# Fitting a nanobody to a Devosia DUF952 protein

How does a binder grip a surface where proline, valine, leucine and alanine sit among polar groups and arginines? It has to cover small hydrophobic side chains while giving partners to the polar atoms it shields from water. That was the problem posed by the helices and loops of this site, on a DUF952 domain-containing protein from Devosia.

Target sequence: MVYKIVSPGVWRLAQSSTAVPPMPVDQADGFIHLSTARQLNETLALHFAGRSEVVLLAVITSQIAGDLKWETSRGGDLFPHLYGVLPSQAIAWHQQIAVAVDGTCALPERVR

Starting nanobody: EVQLVESGGGLVQAGGSLRLSCVASGINSNLNSVAWYRQPPGNERDWVATIYKGSTFYADSVKGRFTVSRDNAKNTLYLQMNSLEPEDTATYYCWDDERDIWGQGTLVTVSS

This is the structural model for those sequences.
């Protein structure tokens, strides 16, 4: 599993579509930013602090493997980057979460 | 209450131009991550253009013809549409990522 964080409005579009639309950062960088379970807390803290509502998407890695690249980014770690479409069918589950002003978030237990 | 209101849509001949406006009210901070989307009749809502951290990004289908800009003093997002084609016919929506709000849309009809 890899994970995508989207705004609720983007998730609503995805539910009536064959694909999850890119977020503005994805449009800017030319690929869809994904995270591993271990990378989620820092990503939420750095980029989503104070967002009362975001949607966490669990992405089936095998459904995107053909366009998935692992590239060095924050801190020299490898991050999953999707150079292509994120199919709505690749979403195993979704959950709305809140990110505190200090960047902390209670992740679901099923995030490993 | 935060609201986005689009205006400037209408009927235009192919090859013509329109300028859309999206006025944000009820906010006291800049529009830092904002986008235009469009929904052709009977189709999915598609990304058009984004302003993200002061830079602009465009879908391939509009690049070179459309220009997105903003005036932070007026809390207004603009879309200048030139060389319009019948395929540009859609309802155009503005979206604010940080607040996850959509406008109600403005209809653009391009006739041959």
């Amino acid at each position: 599993m890899v994970y995508k964080i989207v705004s609720p409005g983007v998730w609503r579009l995805a539910q009536s579509s064959t694909a999850v639309p890119p977020m503005p950062v994805d449009q800017a960088d030319g690929f869809i930013h994904l995270s591993t379970a271990r990378q989620l807390n820092e990503t939420l803290a750095l980029h989503f602090a104070g967002r009362s509502e975001v949607v966490l998407l669990a992405v089936i890695t095998s459904q995107i493997a053909g366009d998935l690249k692992w590239e060095t980014s924050r801190g020299g770690d490898l991050f999953p980057h999707l150079y292509g479409v994120l199919p709505s069918q690749a979403i195993a589950w979704h959950q709305q979460i809140a990110v505190a002003v200090d960047g902390t978030c209670a992740l679901p237990e099923r995030v490993r | 209450e935060v609201q986005l209101v689009e205006s400037g849509g209408g009927l235009v001949q192919a090859g013509g131009s329109l300028r859309l406006s999206c006025v944000a009210s009820g906010i006291n901070s800049n529009l830092n991550s904002v986008a235009w989307y469009r929904q052709p009749p009977g189709n999915e809502r598609d990304w058009v253009a984004t302003i993200y951290k002061g830079s602009t990004f465009y879908a391939d289908s509009v690049k070179g013809r459309f220009t997105v800009s903003r005036d932070n003093a007026k809390n207004t997002l603009y879309l200048q549409m030139n060389s319009l084609e019948p395929e540009d016919t859609a309802t155009y929506y503005c979206w604010d990522d940080e607040r996850d709000i959509w406008g109600q849309g403005t209809l653009v009809t391009v006739s041959s």

All structures and binding outcomes here were computer predictions, with nothing measured at the bench. Residues are numbered sequentially along each chain, without an antibody numbering scheme. Every substitution was in the nanobody, and each mutant was built from and compared with the best design so far, called the working design.

## Tyr52Ser/Asp100Gly

Under Tyr52Ser/Asp100Gly, interaction with the target was predicted to be strongly disfavoured. In the binder's CDR2 loop, Tyr52 had covered target Pro24, Val25 and Ala28. In CDR3, Asp100 had touched target Pro8, hydrogen-bonded to the Gly9 backbone and formed a salt bridge with Arg12. The smaller replacements plausibly gave up much of this, although no reliable pose emerged.

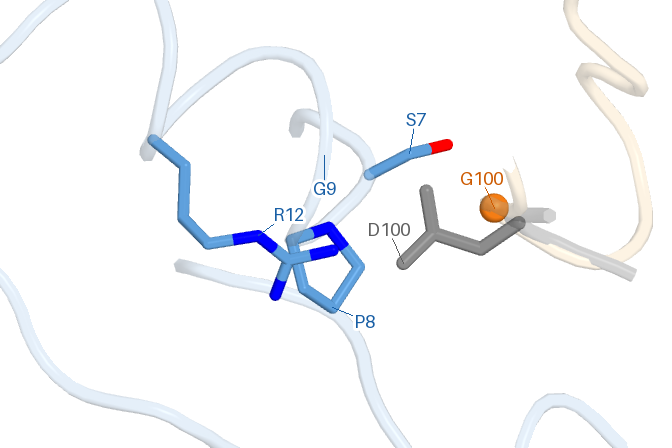
Asp100Gly overlaid on the earlier pose, with the old side chain gray, the new residue orange, and target Pro8, Gly9 and Arg12 blue. Only one of the repeated predictions is pictured each time, with dashes for its possible hydrogen bonds; the description keeps to bonds found in a majority of the models.

## Trp95Phe/Glu98Ser/Asp100Ser

Trp95Phe/Glu98Ser/Asp100Ser left the nanobody a much stronger predicted binder, and all three CDR3 substitutions were kept. Trp95 had rested against target Ser7, Val10 and Pro24, whereas the smaller Phe95 settled on Gly9 and Val10. Ser100 preserved the contacts with target Pro8 and Gly9, exchanging the Arg12 salt bridge for a backbone hydrogen bond. Position 98 only grazed target Arg51, before and after.

Elsewhere, binder Trp102 gained a hydrogen bond to the target's Gly9 backbone, binder Glu44 reached target Thr18, and binder Thr50 lost touch with target Pro24. Smaller side chains may have seated CDR3 better against the helix, but no single substitution could be credited.

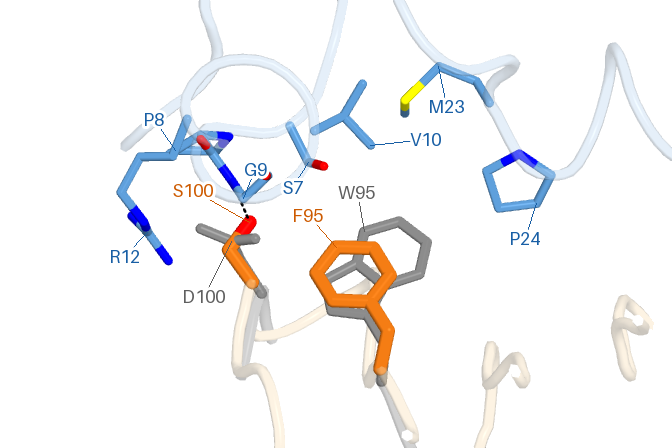
Trp95Phe and Asp100Ser beside target Pro8, Gly9, Val10 and Arg12.

## Ser33Glu/Ser98His

The Ser33Glu/Ser98His mutant was classed as affinity-enhancing in the prediction and became the working design. In CDR1, Ser33 had scarcely reached target Pro24, while the longer, negatively charged Glu33 formed a salt bridge with target Arg51. His98, like serine, hardly met that arginine. The new charge pair was the likelier explanation, though it was not tested alone.

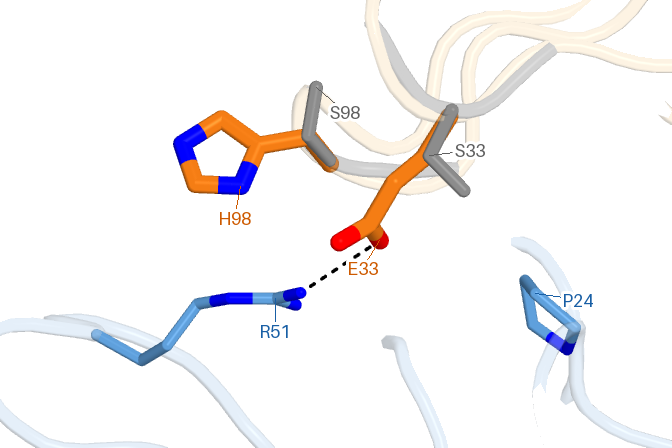
Ser33Glu and Ser98His with target Pro24 and Arg51.

## Phe57Gly/Ser100Val

With Phe57Gly/Ser100Val, the nanobody was likely a far poorer binder than the working design, by prediction. Glycine removed the CDR2 ring that had leaned on target Ala28, and valine put a branched hydrocarbon where serine had hydrogen-bonded to target Gly9. Either could have mattered, and the complex was too uncertain to say.

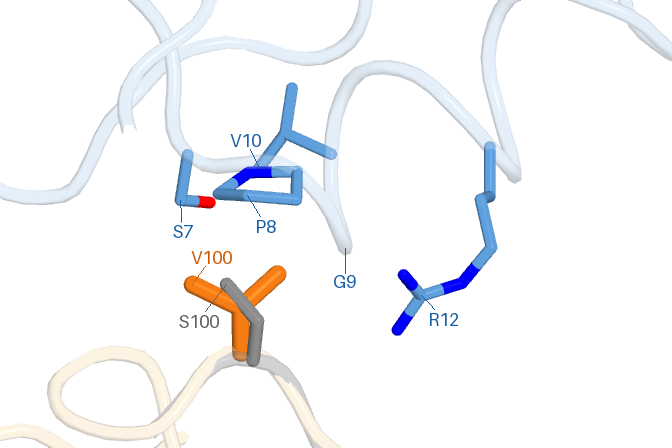
Ser100Val on the earlier pose, near target Pro8, Gly9 and Arg12.

## Glu33Met/Phe95Tyr/Asp97Asn

Modelled binding was heavily disfavoured under Glu33Met/Phe95Tyr/Asp97Asn. Methionine could not keep the salt bridge to target Arg51, and tyrosine added a hydroxyl near target Gly9 and Val10. Asparagine neutralised CDR3's Asp97, which had hydrogen-bonded to target Ser7 and lain against Met23 and Pro24. Losing both acids may have hurt, but there was no dependable structure to check.

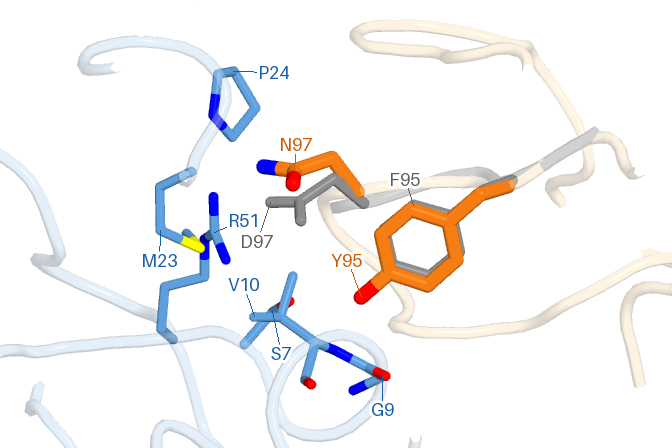
Asp97Asn and Phe95Tyr on the earlier pose, with target Ser7, Val10 and Pro24.

## Tyr52Trp/Phe95Leu/Ser100Ile

Tyr52Trp/Phe95Leu/Ser100Ile made for a much weaker predicted binder, with no convincing placement. It enlarged the ring over target Pro24, Val25 and Ala28, removed the flat ring on Gly9 and Val10, and put a bulky nonpolar group beside Pro8. Their effects could not be separated.

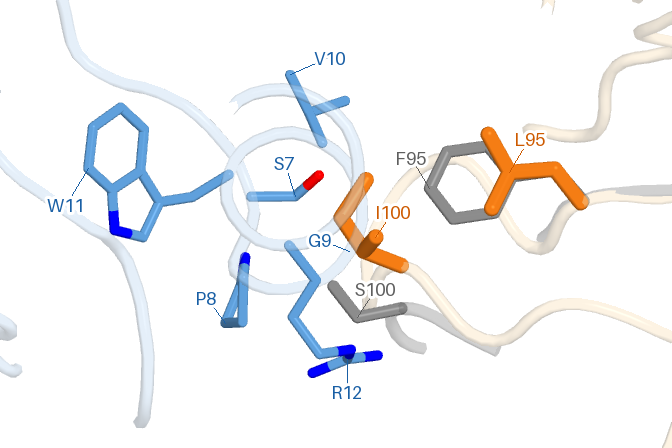
Ser100Ile and Phe95Leu on the earlier pose, beside target Pro8, Gly9 and Val10.

## Glu33Gln/Tyr52Gln/Asp97Tyr

The Glu33Gln/Tyr52Gln/Asp97Tyr mutant was computed to be sharply affinity-reducing. Gln33 lacked the charge that had paired with target Arg51, Gln52 lacked the aromatic face that had covered target Pro24 and Val25, and Tyr97 replaced the small partner of target Ser7. New contacts could not be assigned reliably.

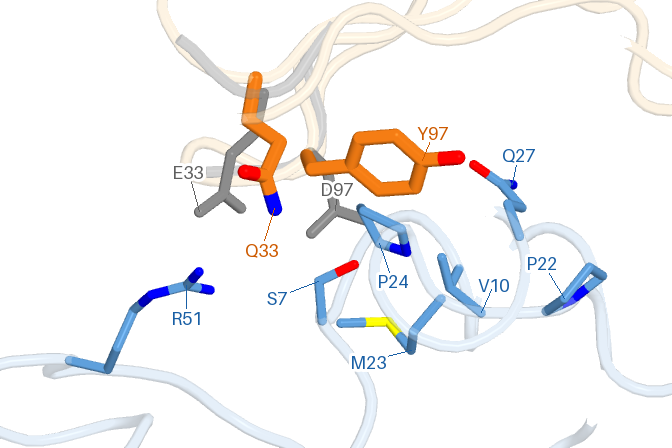
Asp97Tyr and Glu33Gln on the earlier pose, with target Ser7, Pro24 and Arg51.

## Glu33Tyr/Phe95Trp/Ser100Thr

Carrying Glu33Tyr/Phe95Trp/Ser100Thr, the nanobody was expected to bind far worse than the working design. The salt bridge to target Arg51 was forfeited, and bulk returned near target Val10. Threonine retained a hydroxyl near target Gly9 but added a methyl group. Crowding was possible, though the pose remained unresolved.

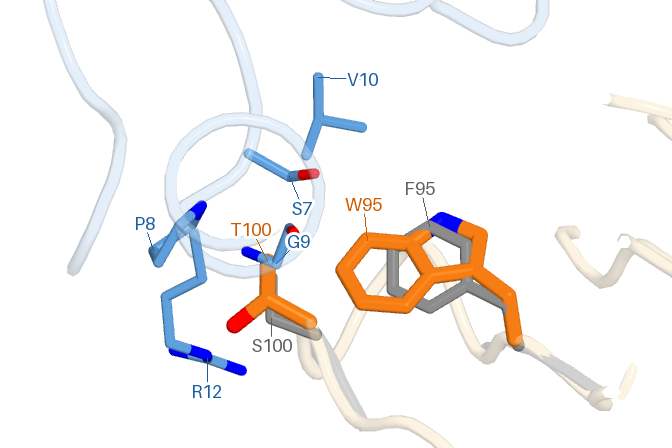
Ser100Thr and Phe95Trp on the earlier pose, near target Pro8, Gly9 and Val10.

## Phe57Tyr/Asp97Trp/Ser100Arg

Under Phe57Tyr/Asp97Trp/Ser100Arg, the predicted interaction was strongly disfavoured, and no trustworthy complex emerged. Tyr57 preserved a ring for target Ala28, but much larger residues replaced the compact partners of target Ser7 and Gly9. Arg100 may also have been repelled by target Arg12.

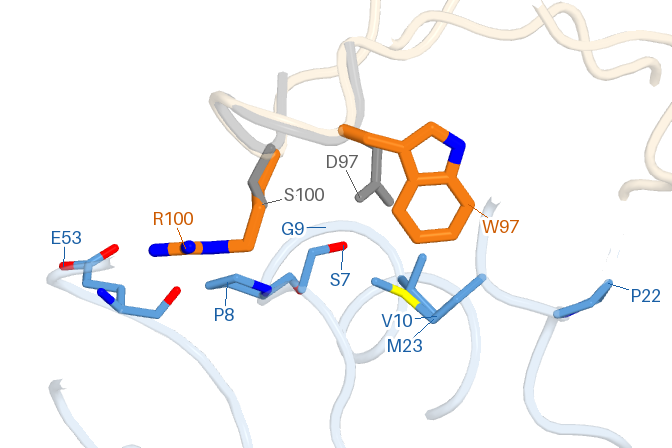
Asp97Trp and Ser100Arg on the earlier pose, with target Ser7, Gly9 and Met23.

## Phe57Trp/His98Arg

Phe57Trp/His98Arg left the nanobody about as good a predicted binder as before, and was not adopted. Trp57 kept the contact with target Ala28, hydrogen-bonded to its backbone and extended onto Gln27. Arg98 pressed against target Arg51, bringing like charges together. A gain may have offset a penalty, or neither may have mattered much.

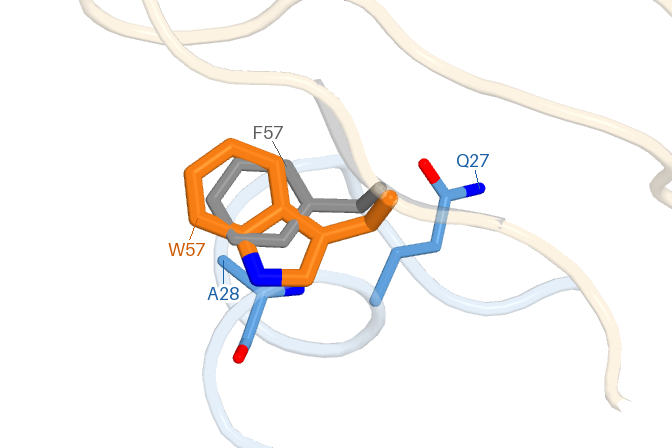
Phe57Trp beside target Gln27 and Ala28.

## Phe95Tyr/Asp97Tyr

The Phe95Tyr/Asp97Tyr mutant was modelled as roughly affinity-neutral, so the working design stood. Tyr95 stayed on target Gly9 and Val10, hydrogen-bonding to their backbones and to Ser7, formerly the partner of binder Asp97. Tyr97 lay against target Val10, Met23 and Pro24 and hydrogen-bonded to Gln27. Binder Thr50 regained target Pro24, while binder Tyr37 lost its bond to target Gln27.

Some hydrogen bonds had thus merely changed hands, perhaps explaining the tie. Each tyrosine had also appeared in a much poorer mutant, a reminder that companion substitutions matter.

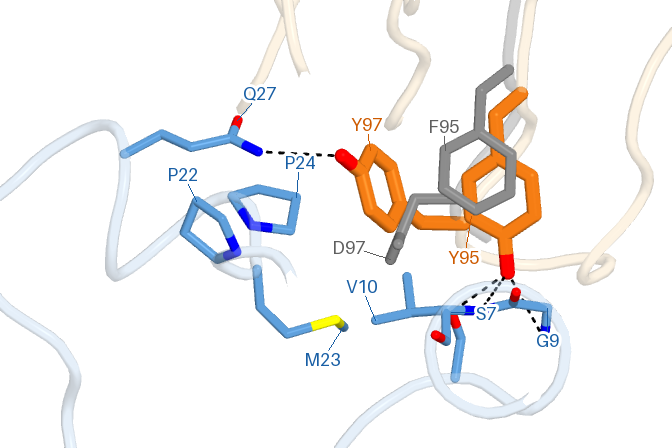
Phe95Tyr and Asp97Tyr among target Ser7, Gly9, Val10, Pro24 and Gln27.

## Tyr52Ile/Asp97Gln

With Tyr52Ile/Asp97Gln, the prediction was for a far poorer binder than the working design. Isoleucine was hydrophobic but lacked the broad ring that had spanned target Pro24, Val25 and Ala28. Glutamine lengthened and neutralised the partner of target Ser7. Without a credible pose, poor shape matching was only a guess.

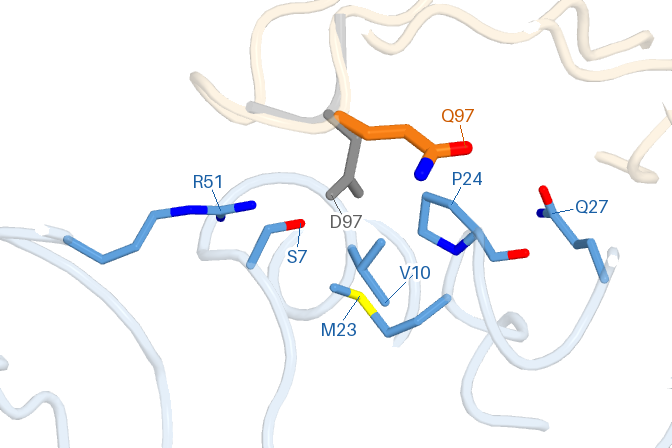
Asp97Gln on the earlier pose, near target Ser7, Met23 and Pro24.

## Phe95Met/Asp97Arg

Computed binding was heavily disfavoured under Phe95Met/Asp97Arg, and the docking was uncertain. A flexible chain replaced the ring on target Gly9 and Val10. Arginine reversed the charge beside target Ser7, perhaps uncomfortably close to target Arg51, with which Asp97 had paired in the starting design.

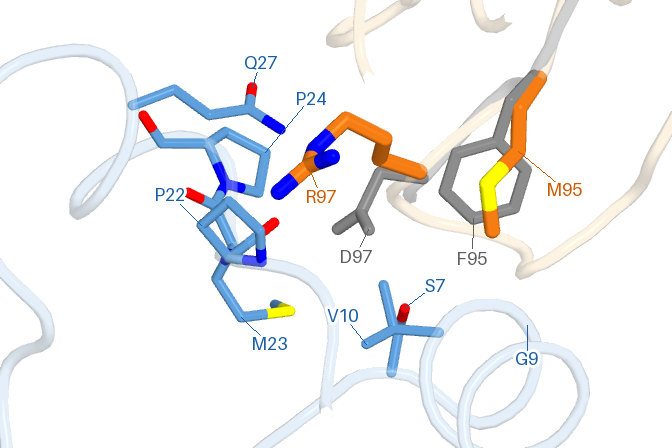
Asp97Arg and Phe95Met on the earlier pose, with target Ser7, Val10 and Met23.

## Thr50Tyr/Asp97Met

Thr50Tyr/Asp97Met left the nanobody a much weaker predicted binder, sitting in a different pose. In CDR2, Thr50 had hydrogen-bonded to target Gln27. Tyr50 instead met target Val10, Leu13 and Pro21 and bonded to the Pro22 backbone. Met97 moved to target Gly9, Val10 and Leu13, with a backbone hydrogen bond to Arg12. These contacts apparently did not compensate for losing the original arrangement.

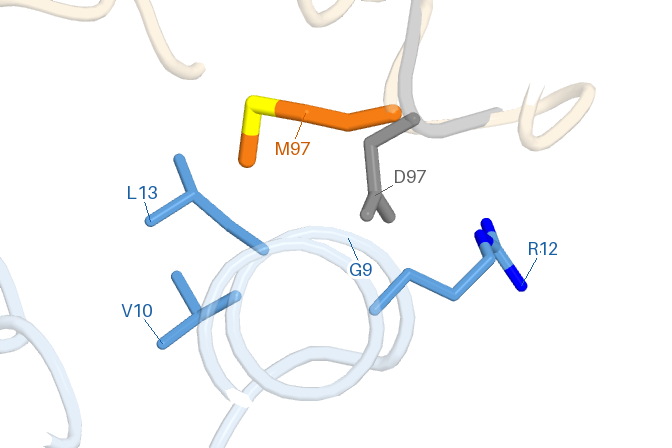
Asp97Met with the old binder laid onto the new pose, beside target Gly9, Val10, Arg12 and Leu13.

## Phe57Met/Ser100Met

The Phe57Met/Ser100Met mutant was predicted to be strongly affinity-reducing. Flexible methionines replaced both the ring on target Ala28 and the small polar residue at target Pro8 and Gly9. The loss of a hydroxyl there was one possible cause, but no well-defined complex showed it.

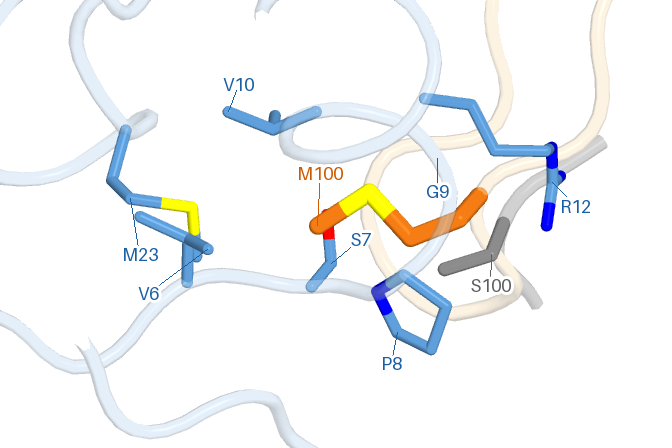
Ser100Met on the earlier pose, near target Pro8, Gly9 and Arg12.

## Thr50His/Phe57Met/Ser100Glu

With Thr50His/Phe57Met/Ser100Glu, the nanobody was expected to bind far more poorly than the working design. The partners of target Gln27, Ala28 and Gly9 all changed, and the resulting pose was unreliable. Because the starting design had accommodated Asp100, any trouble with Glu100 might have reflected length more than charge.

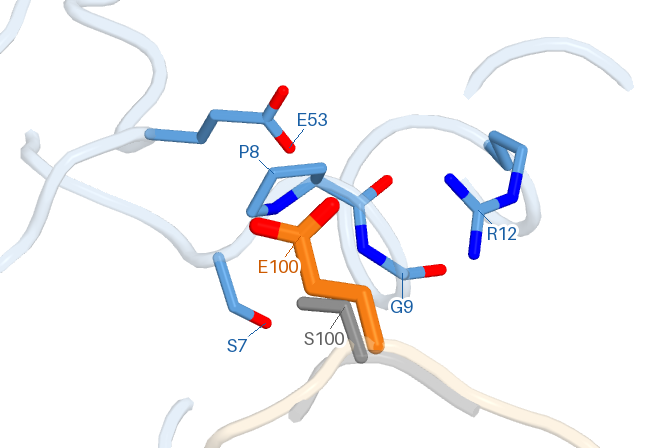
Ser100Glu on the earlier pose, beside target Pro8, Gly9 and Arg12.

## Glu33Met/Asp97Ser

Under Glu33Met/Asp97Ser, interaction was predicted to be greatly disfavoured. Methionine removed the charge facing target Arg51, and serine shortened the side chain that had reached target Ser7, Met23 and Pro24. As with every mutant that lost both acids, no clear binding mode was found.

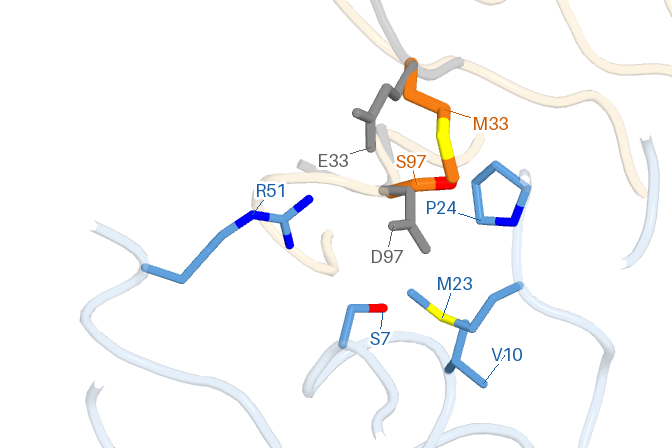
Asp97Ser and Glu33Met on the earlier pose, with target Ser7, Pro24 and Arg51.

## The resulting design

The best design was the Ser33Glu/Ser98His mutant. Relative to the start it carried Ser33Glu/Trp95Phe/Glu98His/Asp100Ser, had a confidently modelled interface and was predicted to bind far better.

Final sequence: EVQLVESGGGLVQAGGSLRLSCVASGINSNLNEVAWYRQPPGNERDWVATIYKGSTFYADSVKGRFTVSRDNAKNTLYLQMNSLEPEDTATYYCFDDHRSIWGQGTLVTVSS

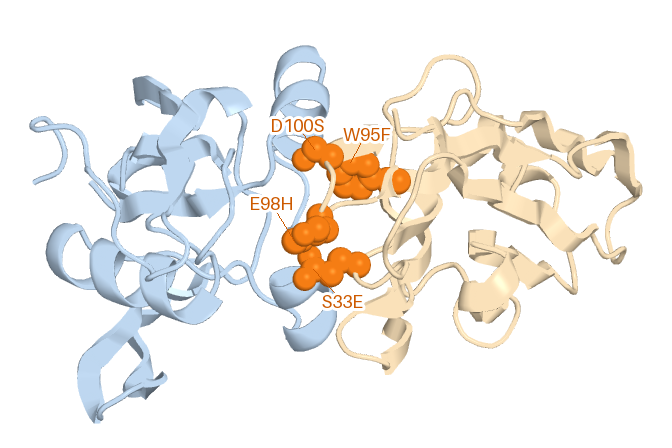
The whole final complex, with the target pale blue, the binder pale orange and side chains that differ from the start as orange spheres.

## What this target wants from a binder

The predictions favoured aromatic rings over the target's small helical residues: binder Phe95 on Gly9 and Val10, Tyr52 across Pro24, Val25 and Ala28, and Phe57 on Ala28. Around these they favoured well-placed polar groups, with a small serine at 100 for the target's Gly9 backbone, aspartate at 97 for target Ser7, and glutamate at 33 for target Arg51. Position 98 made little contact in the best design.

The nanobody's framework carried much of the remaining interface, although it was never varied. Its Tyr37, Arg45 and Trp102 gathered around target Leu13, and its Glu44 met target Ser17 and Thr18. Binder Tyr37 and Trp47 joined CDR2's Thr50 in hydrogen-bonding to target Gln27.

The predictions disfavoured mutants that removed a ring at 52, 57 or 95, enlarged Thr50 or Ser100, or replaced Glu33. Replacing Asp97 was tolerated only as tyrosine alongside Tyr95. Since every mutant combined substitutions, these patterns are best read as guides to fit, with the cost of each individual change still unknown.